Client: What surface of the target does this binder cover?

Consultant: It covers a patch of helices and loops on a DUF4259 domain-containing protein from Hymenobacter. The patch is largely hydrophobic, made of leucine, isoleucine, valine and proline, with charged residues and the C-terminal tail alongside. The design is a 73-residue minibinder that meets it with two helices. Every structure and outcome here is a computer prediction, and none is a laboratory measurement.

Client: Here is the target sequence: MGAWGYYNFDNDTAADFAGNFKDEPGAEVLREALAAVTEEDYLDSDEACEALAAAEIVAAVLGKPGPDFPADLLLVIPRLTIDHIEPLRTPARHAVLAVLRENSELRELWAESDDYNNWQELQHTLLQRLEPHA

And here is the starting design: SPMLERMLKEFIQAWLRTNAAMVRDLELMAANPGDGELVRDNQEEYASLSGRAEALQKLAATLIDLIEEERNQ

Backbone model:
Amino acid sequence: MGAWGYYNFDNDTAADFAGNFKDEPGAEVLREALAAVTEEDYLDSDEACEALAAAEIVAAVLGKPGPDFPADLLLVIPRLTIDHIEPLRTPARHAVLAVLRENSELRELWAESDDYNNWQELQHTLLQRLEPHA
Amino acid sequence: SPMLERMLKEFIQAWLRTNAAMVRDLELMAANPGDGELVRDNQEEYASLSGRAEALQKLAATLIDLIEEERNQ
Repeated sequence: MGAWGYYNFDNDTAADFAGNFKDEPGAEVLREALAAVTEEDYLDSDEACEALAAAEIVAAVLGKPGPDFPADLLLVIPRLTIDHIEPLRTPARHAVLAVLRENSELRELWAESDDYNNWQELQHTLLQRLEPHA
Repeated sequence: SPMLERMLKEFIQAWLRTNAAMVRDLELMAANPGDGELVRDNQEEYASLSGRAEALQKLAATLIDLIEEERNQ
């Protein structure tokens, strides 16, 4: 995994996903990335990185971008509509939870790092940003 | 131009606030489906905010083009 930080866009896989998304933004590509991580017994780190990037985009469109949200993505996400993205809130939360579980390669890789607690906390704040309004 | 970049930041922030308000309208309507007045009021606000969000995106896109044009002179 080519990563330079613990934020969800700080790796090659997420950067590639974001690049493809900028070229053809749409709710379907987000839905597919989120769905991919909930159907496997063992979660591959590349799929996890794509799902976390997709979840960050969902949160941003819903008005709660993360502090590190890429500036060039901010210029693209207005192409998405709330009607198409709001239904992805629950799948996005489920995907983040799947990344955090026992059989997740990405979690196992971060667990060997000094940044594990920071990475986990980041994912929990992402879950908060995806929480339904009370 | 520092002014154009400042305006771009402000338009993006306004767009994000508009989206958050739209989500709140959707959630209020979903939580109160039997309150006809609340649902109607939130539907009207949602439609107005949706038009605002679209306008802000178009303005931001125009500012991006202008900023890029300045850098390419």

Call the best design so far the template. In the first round, what does Tyr46Lys in the binder's second helix do?

Consultant: It is predicted to diminish binding sharply, so the starting design remains the template. Binder Tyr46 makes a hydrogen bond to target Asp83. Lysine might seem a fair partner for an aspartate, but the variant cannot be placed reliably on the target. Possibly the rigid ring holds its hydroxyl in a position that a flexible lysine cannot maintain.

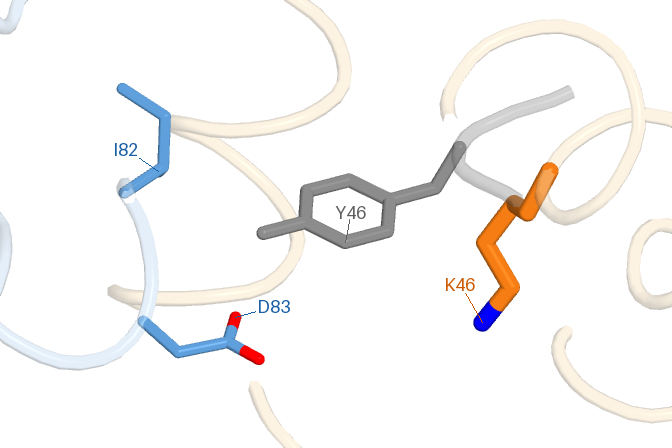
Tyr46Lys is laid onto the template's pose near target Ile82 and Asp83, with the old side chain gray, the new one orange and target residues blue. Here and below, any dashes link polar atoms that lie close in one sampled model; some don't hold up in repeat predictions, and the text doesn't count them.

Client: What about Asn19Trp together with Val23Gln, both in the first helix?

Consultant: That pair is predicted to bind worse and is dropped. Binder Asn19 hydrogen-bonds to the backbone of target Val61 and rests against Ile82, while binder Val23 meets target Leu62 and Ile82. The variant has no dependable bound arrangement. Tryptophan could crowd a site suited to a small amide, and glutamine brings a polar group to a greasy spot, but this round cannot separate the two.

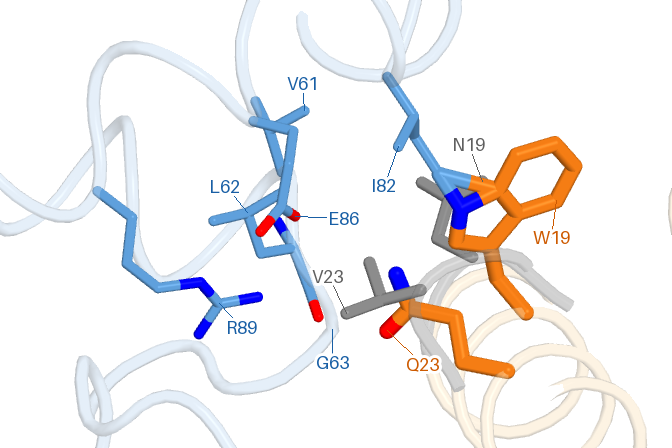
Asn19Trp and Val23Gln are shown with target Val61, Leu62, Gly63, Ile82, Glu86 and Arg89.

Client: How do Met22Ala and Glu27Ala fare, on that same helix?

Consultant: Predicted binding is far worse, and the template stays. Binder Met22 lies against target Ile82. Binder Glu27, although near the like-charged target Glu86, forms a salt bridge with Arg89, touches Pro132 and His133, and hydrogen-bonds to the His133 backbone. Alanine is probably too short to replace either side chain, though the variant's placement is uncertain and neither substitution can be blamed alone.

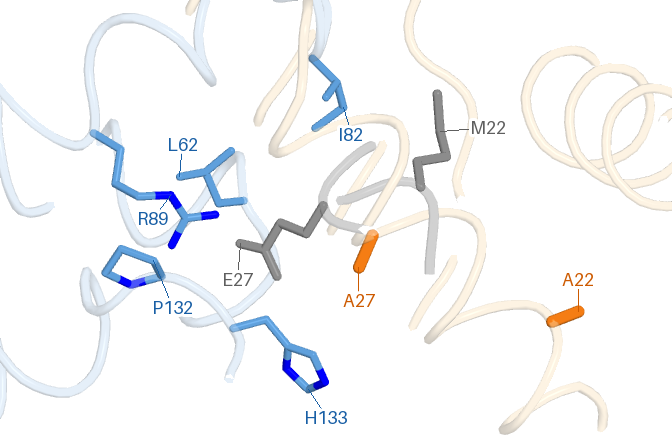
Met22Ala and Glu27Ala are overlaid on the template's pose beside target Leu62, Ile82, Arg89, Pro132 and His133.

Client: And Leu8Val, near the start of the first helix?

Consultant: It is predicted to diminish binding, so leucine stays. Binder Leu8 makes a hydrophobic contact with target Leu75. There is no trustworthy complex for the variant, but valine is shorter and less comfortable in a helix, so I would infer a loss of reach or of helix stability.

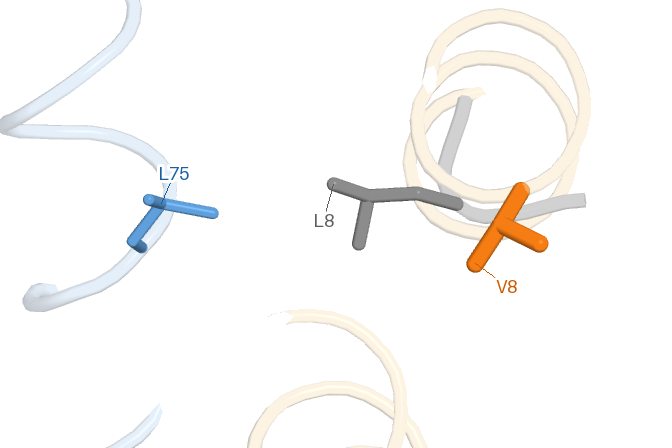
Leu8Val is superimposed on the template's pose next to target Leu75.

Client: What happens with Gln57Leu in the second helix?

Consultant: The variant is predicted to bind worse and is set aside. Binder Gln57 leans on target Pro78. Leucine could in principle do that too, and its contacts cannot be read with any certainty. One possibility is that this site favors an amide able to hydrogen-bond with water or nearby backbone.

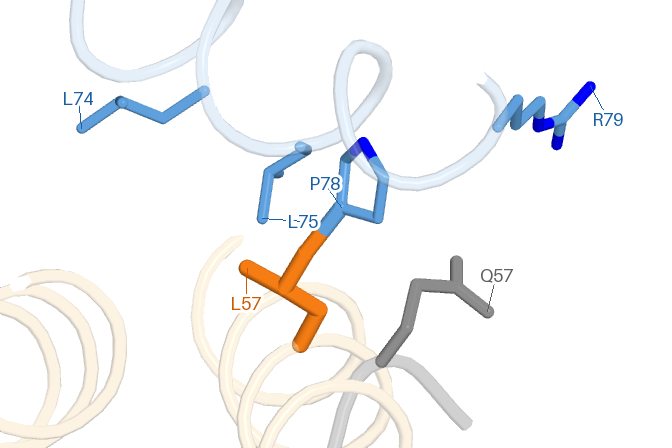
Gln57Leu appears with target Leu74, Leu75, Pro78 and Arg79.

Client: How does Val23Lys in the first helix compare with the template?

Consultant: Binding is predicted to diminish, so the substitution is not kept. Binder Val23 sits against target Leu62 and Ile82, whereas the lysine variant finds no convincing position. Putting a charge beside those hydrocarbon side chains plausibly costs it some of its surrounding water with little in return.

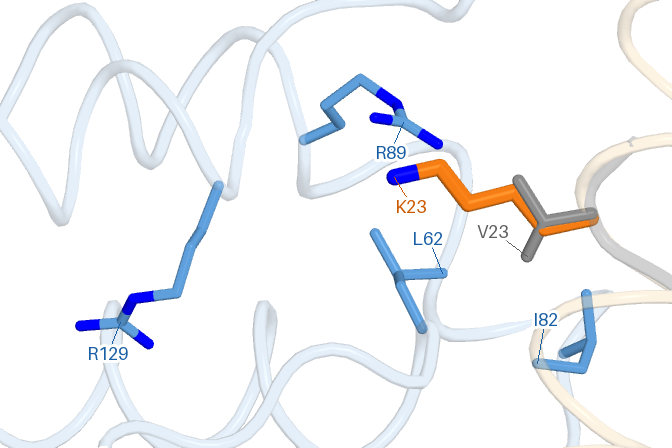
Val23Lys is laid onto the template's pose among target Leu62, Ile82, Arg89 and Arg129.

Client: And Val23Gln by itself?

Consultant: This one is also predicted to bind worse, and valine stays. No reliable complex shows what replaces the contacts with target Leu62 and Ile82. Glutamine is neutral, so charge alone cannot explain both results, and a preference for a compact nonpolar side chain fits better. It also means that the earlier pair tells us little about Asn19Trp itself.

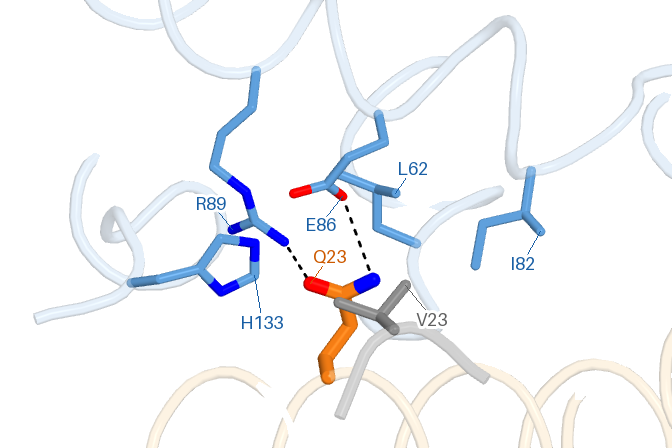
Val23Gln is drawn with target Leu62, Ile82, Glu86, Arg89 and His133.

Client: What does Phe11Ala in the first helix do?

Consultant: It is predicted to boost binding greatly, and this variant becomes the template. Neither phenylalanine nor alanine has a consistent target contact here, and binder Glu27 even stops resting against target His133, so the contacts do not explain the gain. Removing the bulky ring may let the binder's helices settle more favorably, but that is conjecture.

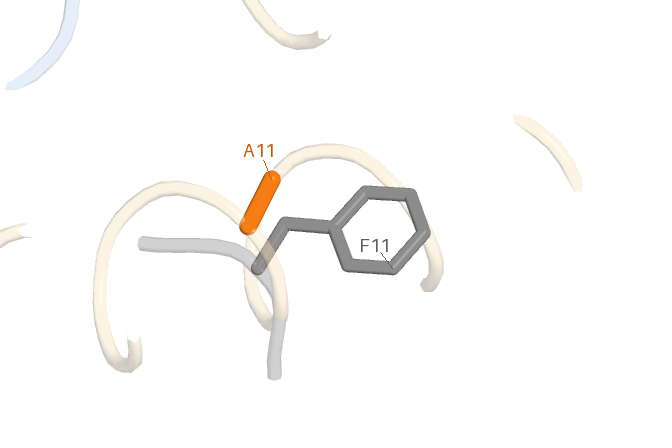
Phe11Ala is shown with no target residue close enough to be drawn.

Client: On that template, what comes of Glu27Asp in the first helix with Val39Ile in the second?

Consultant: Together they are predicted to bind better, and both are carried forward. In the Ala11 template, binder Glu27 only touches target Pro132. Asp27 keeps that contact and forms a salt bridge with target Arg89, although it also lies near the negative Glu86. Binder position 39 has no lasting target contact with either side chain, and binder Gln57 loses its contact with target Pro78. The shorter acid may present its charge better, but Val39Ile could contribute indirectly, so the credit belongs to the pair.

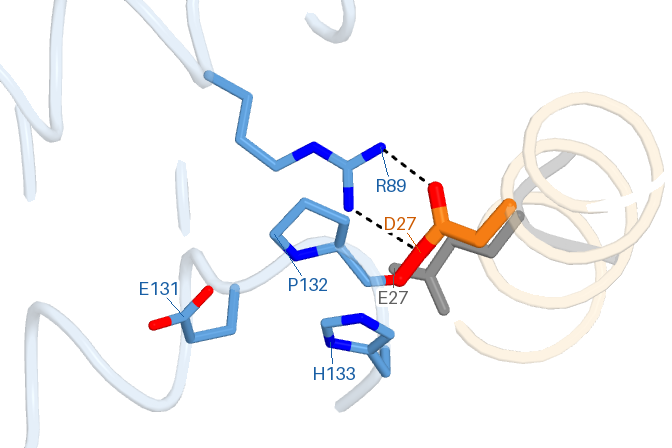
Glu27Asp is seen beside target Arg89, Glu131, Pro132 and His133.

Client: How about a round with Leu16Met and Asn19Met, both in the first helix?

Consultant: They are predicted to diminish binding severely, and neither is kept. Binder Leu16 covers target loop residues Gly63 and Pro65, while binder Asn19 touches target Ile82 and hydrogen-bonds to the Val61 backbone. Methionine's side chain cannot donate a hydrogen bond, and it is more flexible than leucine's. Either change could matter, and the variant's docking is too uncertain to say which.

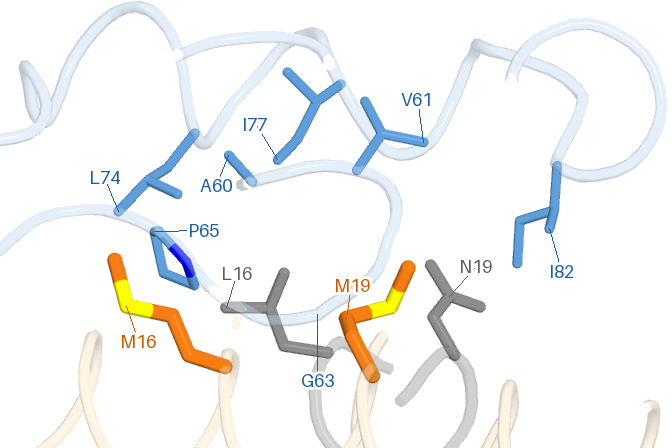
Leu16Met and Asn19Met are displayed with target residues including Val61, Gly63, Pro65 and Ile82.

Client: What is the outcome for Ala20Glu, in the middle of that helix?

Consultant: Predicted binding is about the same, so the template keeps alanine. Binder Ala20 sits against target Gly63, and glutamate contacts target Lys64 instead. Despite the opposite charges, no salt bridge appears, so this looks like an even exchange of contacts.

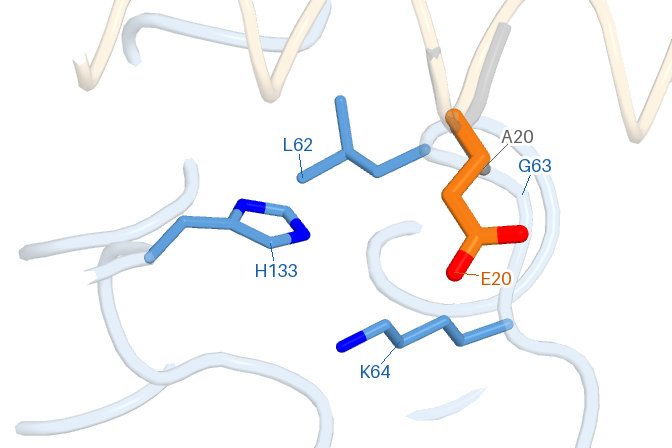
Ala20Glu is pictured near target Leu62, Gly63, Lys64 and His133.

Client: And Trp15Phe, also in the first helix?

Consultant: It leaves predicted binding essentially unchanged, and tryptophan stays. Both rings lie against target Ile77 and Pro78. With phenylalanine, binder Gln57 and Ala60 also come into contact with target Pro78. The smaller aromatic ring seems sufficient, perhaps because the second helix makes up some of the difference.

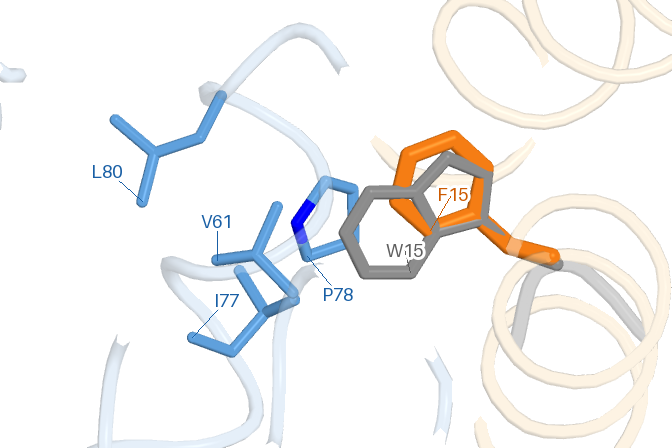
Trp15Phe is shown against target Val61, Ile77, Pro78 and Leu80.

Client: What about Ala60Ile in the second helix?

Consultant: That substitution is predicted to boost binding, and it joins the template. Binder Ala60 has no regular contact with the target, whereas isoleucine reaches target Pro78. A larger hydrophobic side chain suits proline's nonpolar ring, and the gain apparently outweighs a lost contact between binder Ile12 and target Leu75.

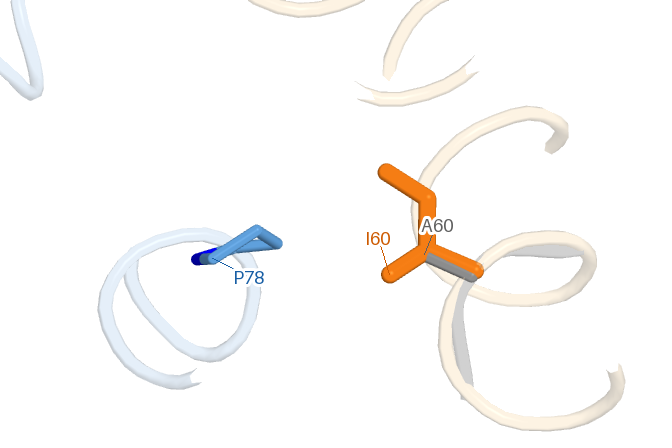
Ala60Ile is drawn next to target Pro78.

Client: How does Arg24Leu in the first helix fare?

Consultant: It is predicted to bind about as well as the template and is not adopted. Binder Arg24 rests against target His133, which leucine only grazes. That suggests neither the positive charge nor close contact here contributes much.

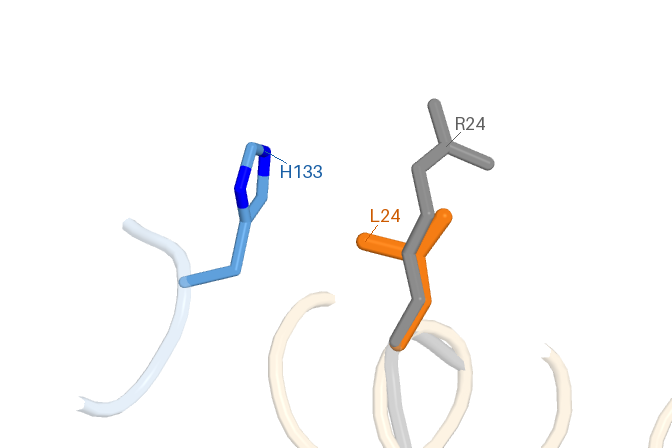
Arg24Leu appears beside target His133.

Client: And Arg24Met?

Consultant: Predicted binding holds level, so arginine remains. Methionine preserves the contact with target His133, probably much as arginine's hydrocarbon stem makes it. With arginine, leucine and methionine all comparable, the position seems tolerant of varied helix-friendly side chains.

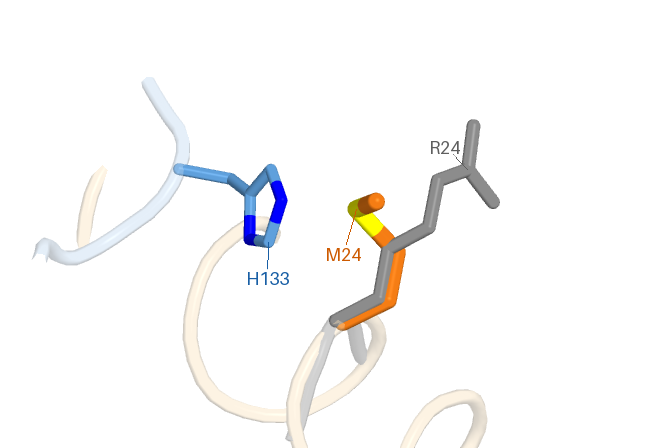
Arg24Met is pictured with target His133.

Client: What happens when Met22Phe is combined with Arg24Pro in that helix?

Consultant: The pair is predicted to bind far worse, and the template is unchanged. Binder Phe22 still meets target Ile82, binder Pro24 still meets target His133, and binder Val23 gains a contact with target Ile82, so the contacts do not account for the drop. Proline lacks the backbone hydrogen that a helix needs, which makes it a natural suspect, but the bulk of phenylalanine cannot be ruled out.

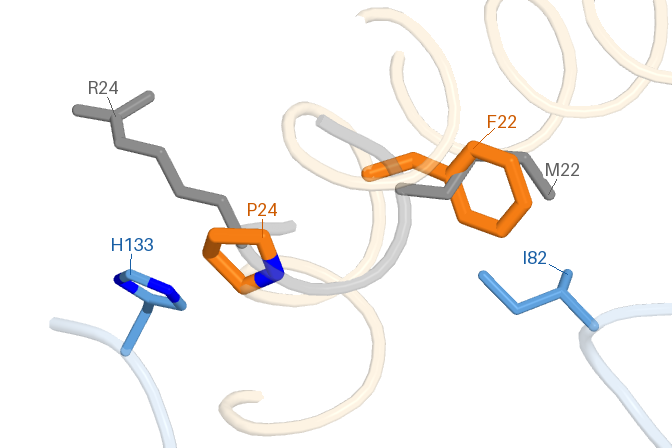
Met22Phe and Arg24Pro are shown with target Ile82 and His133.

Client: Which design ranks best overall?

Consultant: The one carrying Phe11Ala, Glu27Asp, Val39Ile and Ala60Ile, which is predicted to bind far better than the start. Its sequence is: SPMLERMLKEAIQAWLRTNAAMVRDLDLMAANPGDGELIRDNQEEYASLSGRAEALQKLIATLIDLIEEERNQ

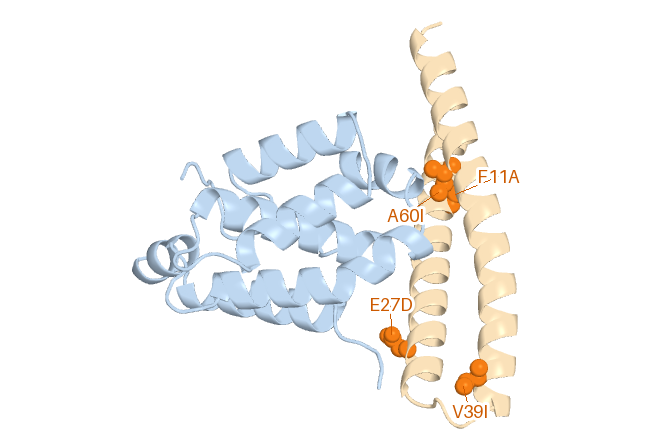
The whole final complex has the target in pale blue and the binder in pale orange, with side chains that differ from the start as orange spheres.

Client: So what does this target want from a binder?

Consultant: The predictions favor a hydrophobic helical face with a few well-placed polar groups. On the nonpolar side, they favor binder Leu8 against target Leu75, an aromatic ring at binder position 15 against target Ile77 and Pro78, compact binder Val23 against target Leu62, and binder Ile60 reaching target Pro78. Binder Ile12, Leu16 and Met22 extend that face over target Leu74, Pro65 and Ile82, though none is varied alone.

Among the polar contacts in the final model, binder Tyr46 hydrogen-bonds to target Asp83, and binder Asp27 pairs with target Arg89 and hydrogen-bonds to His133. The binder's amides engage the target's backbone, Asn19 at Val61 and Gln57 at Pro78 and Leu80. Away from direct contact, alanine is strongly favored over phenylalanine at binder position 11, while positions 20 and 24 allow some variety.

The predictions argue against lysine at binder position 46, valine at 8, leucine at 57 and long polar side chains at 23. On the evidence of paired substitutions only, they also disfavor alanines at 22 and 27, methionines at 16 and 19, and phenylalanine at 22 combined with proline at 24.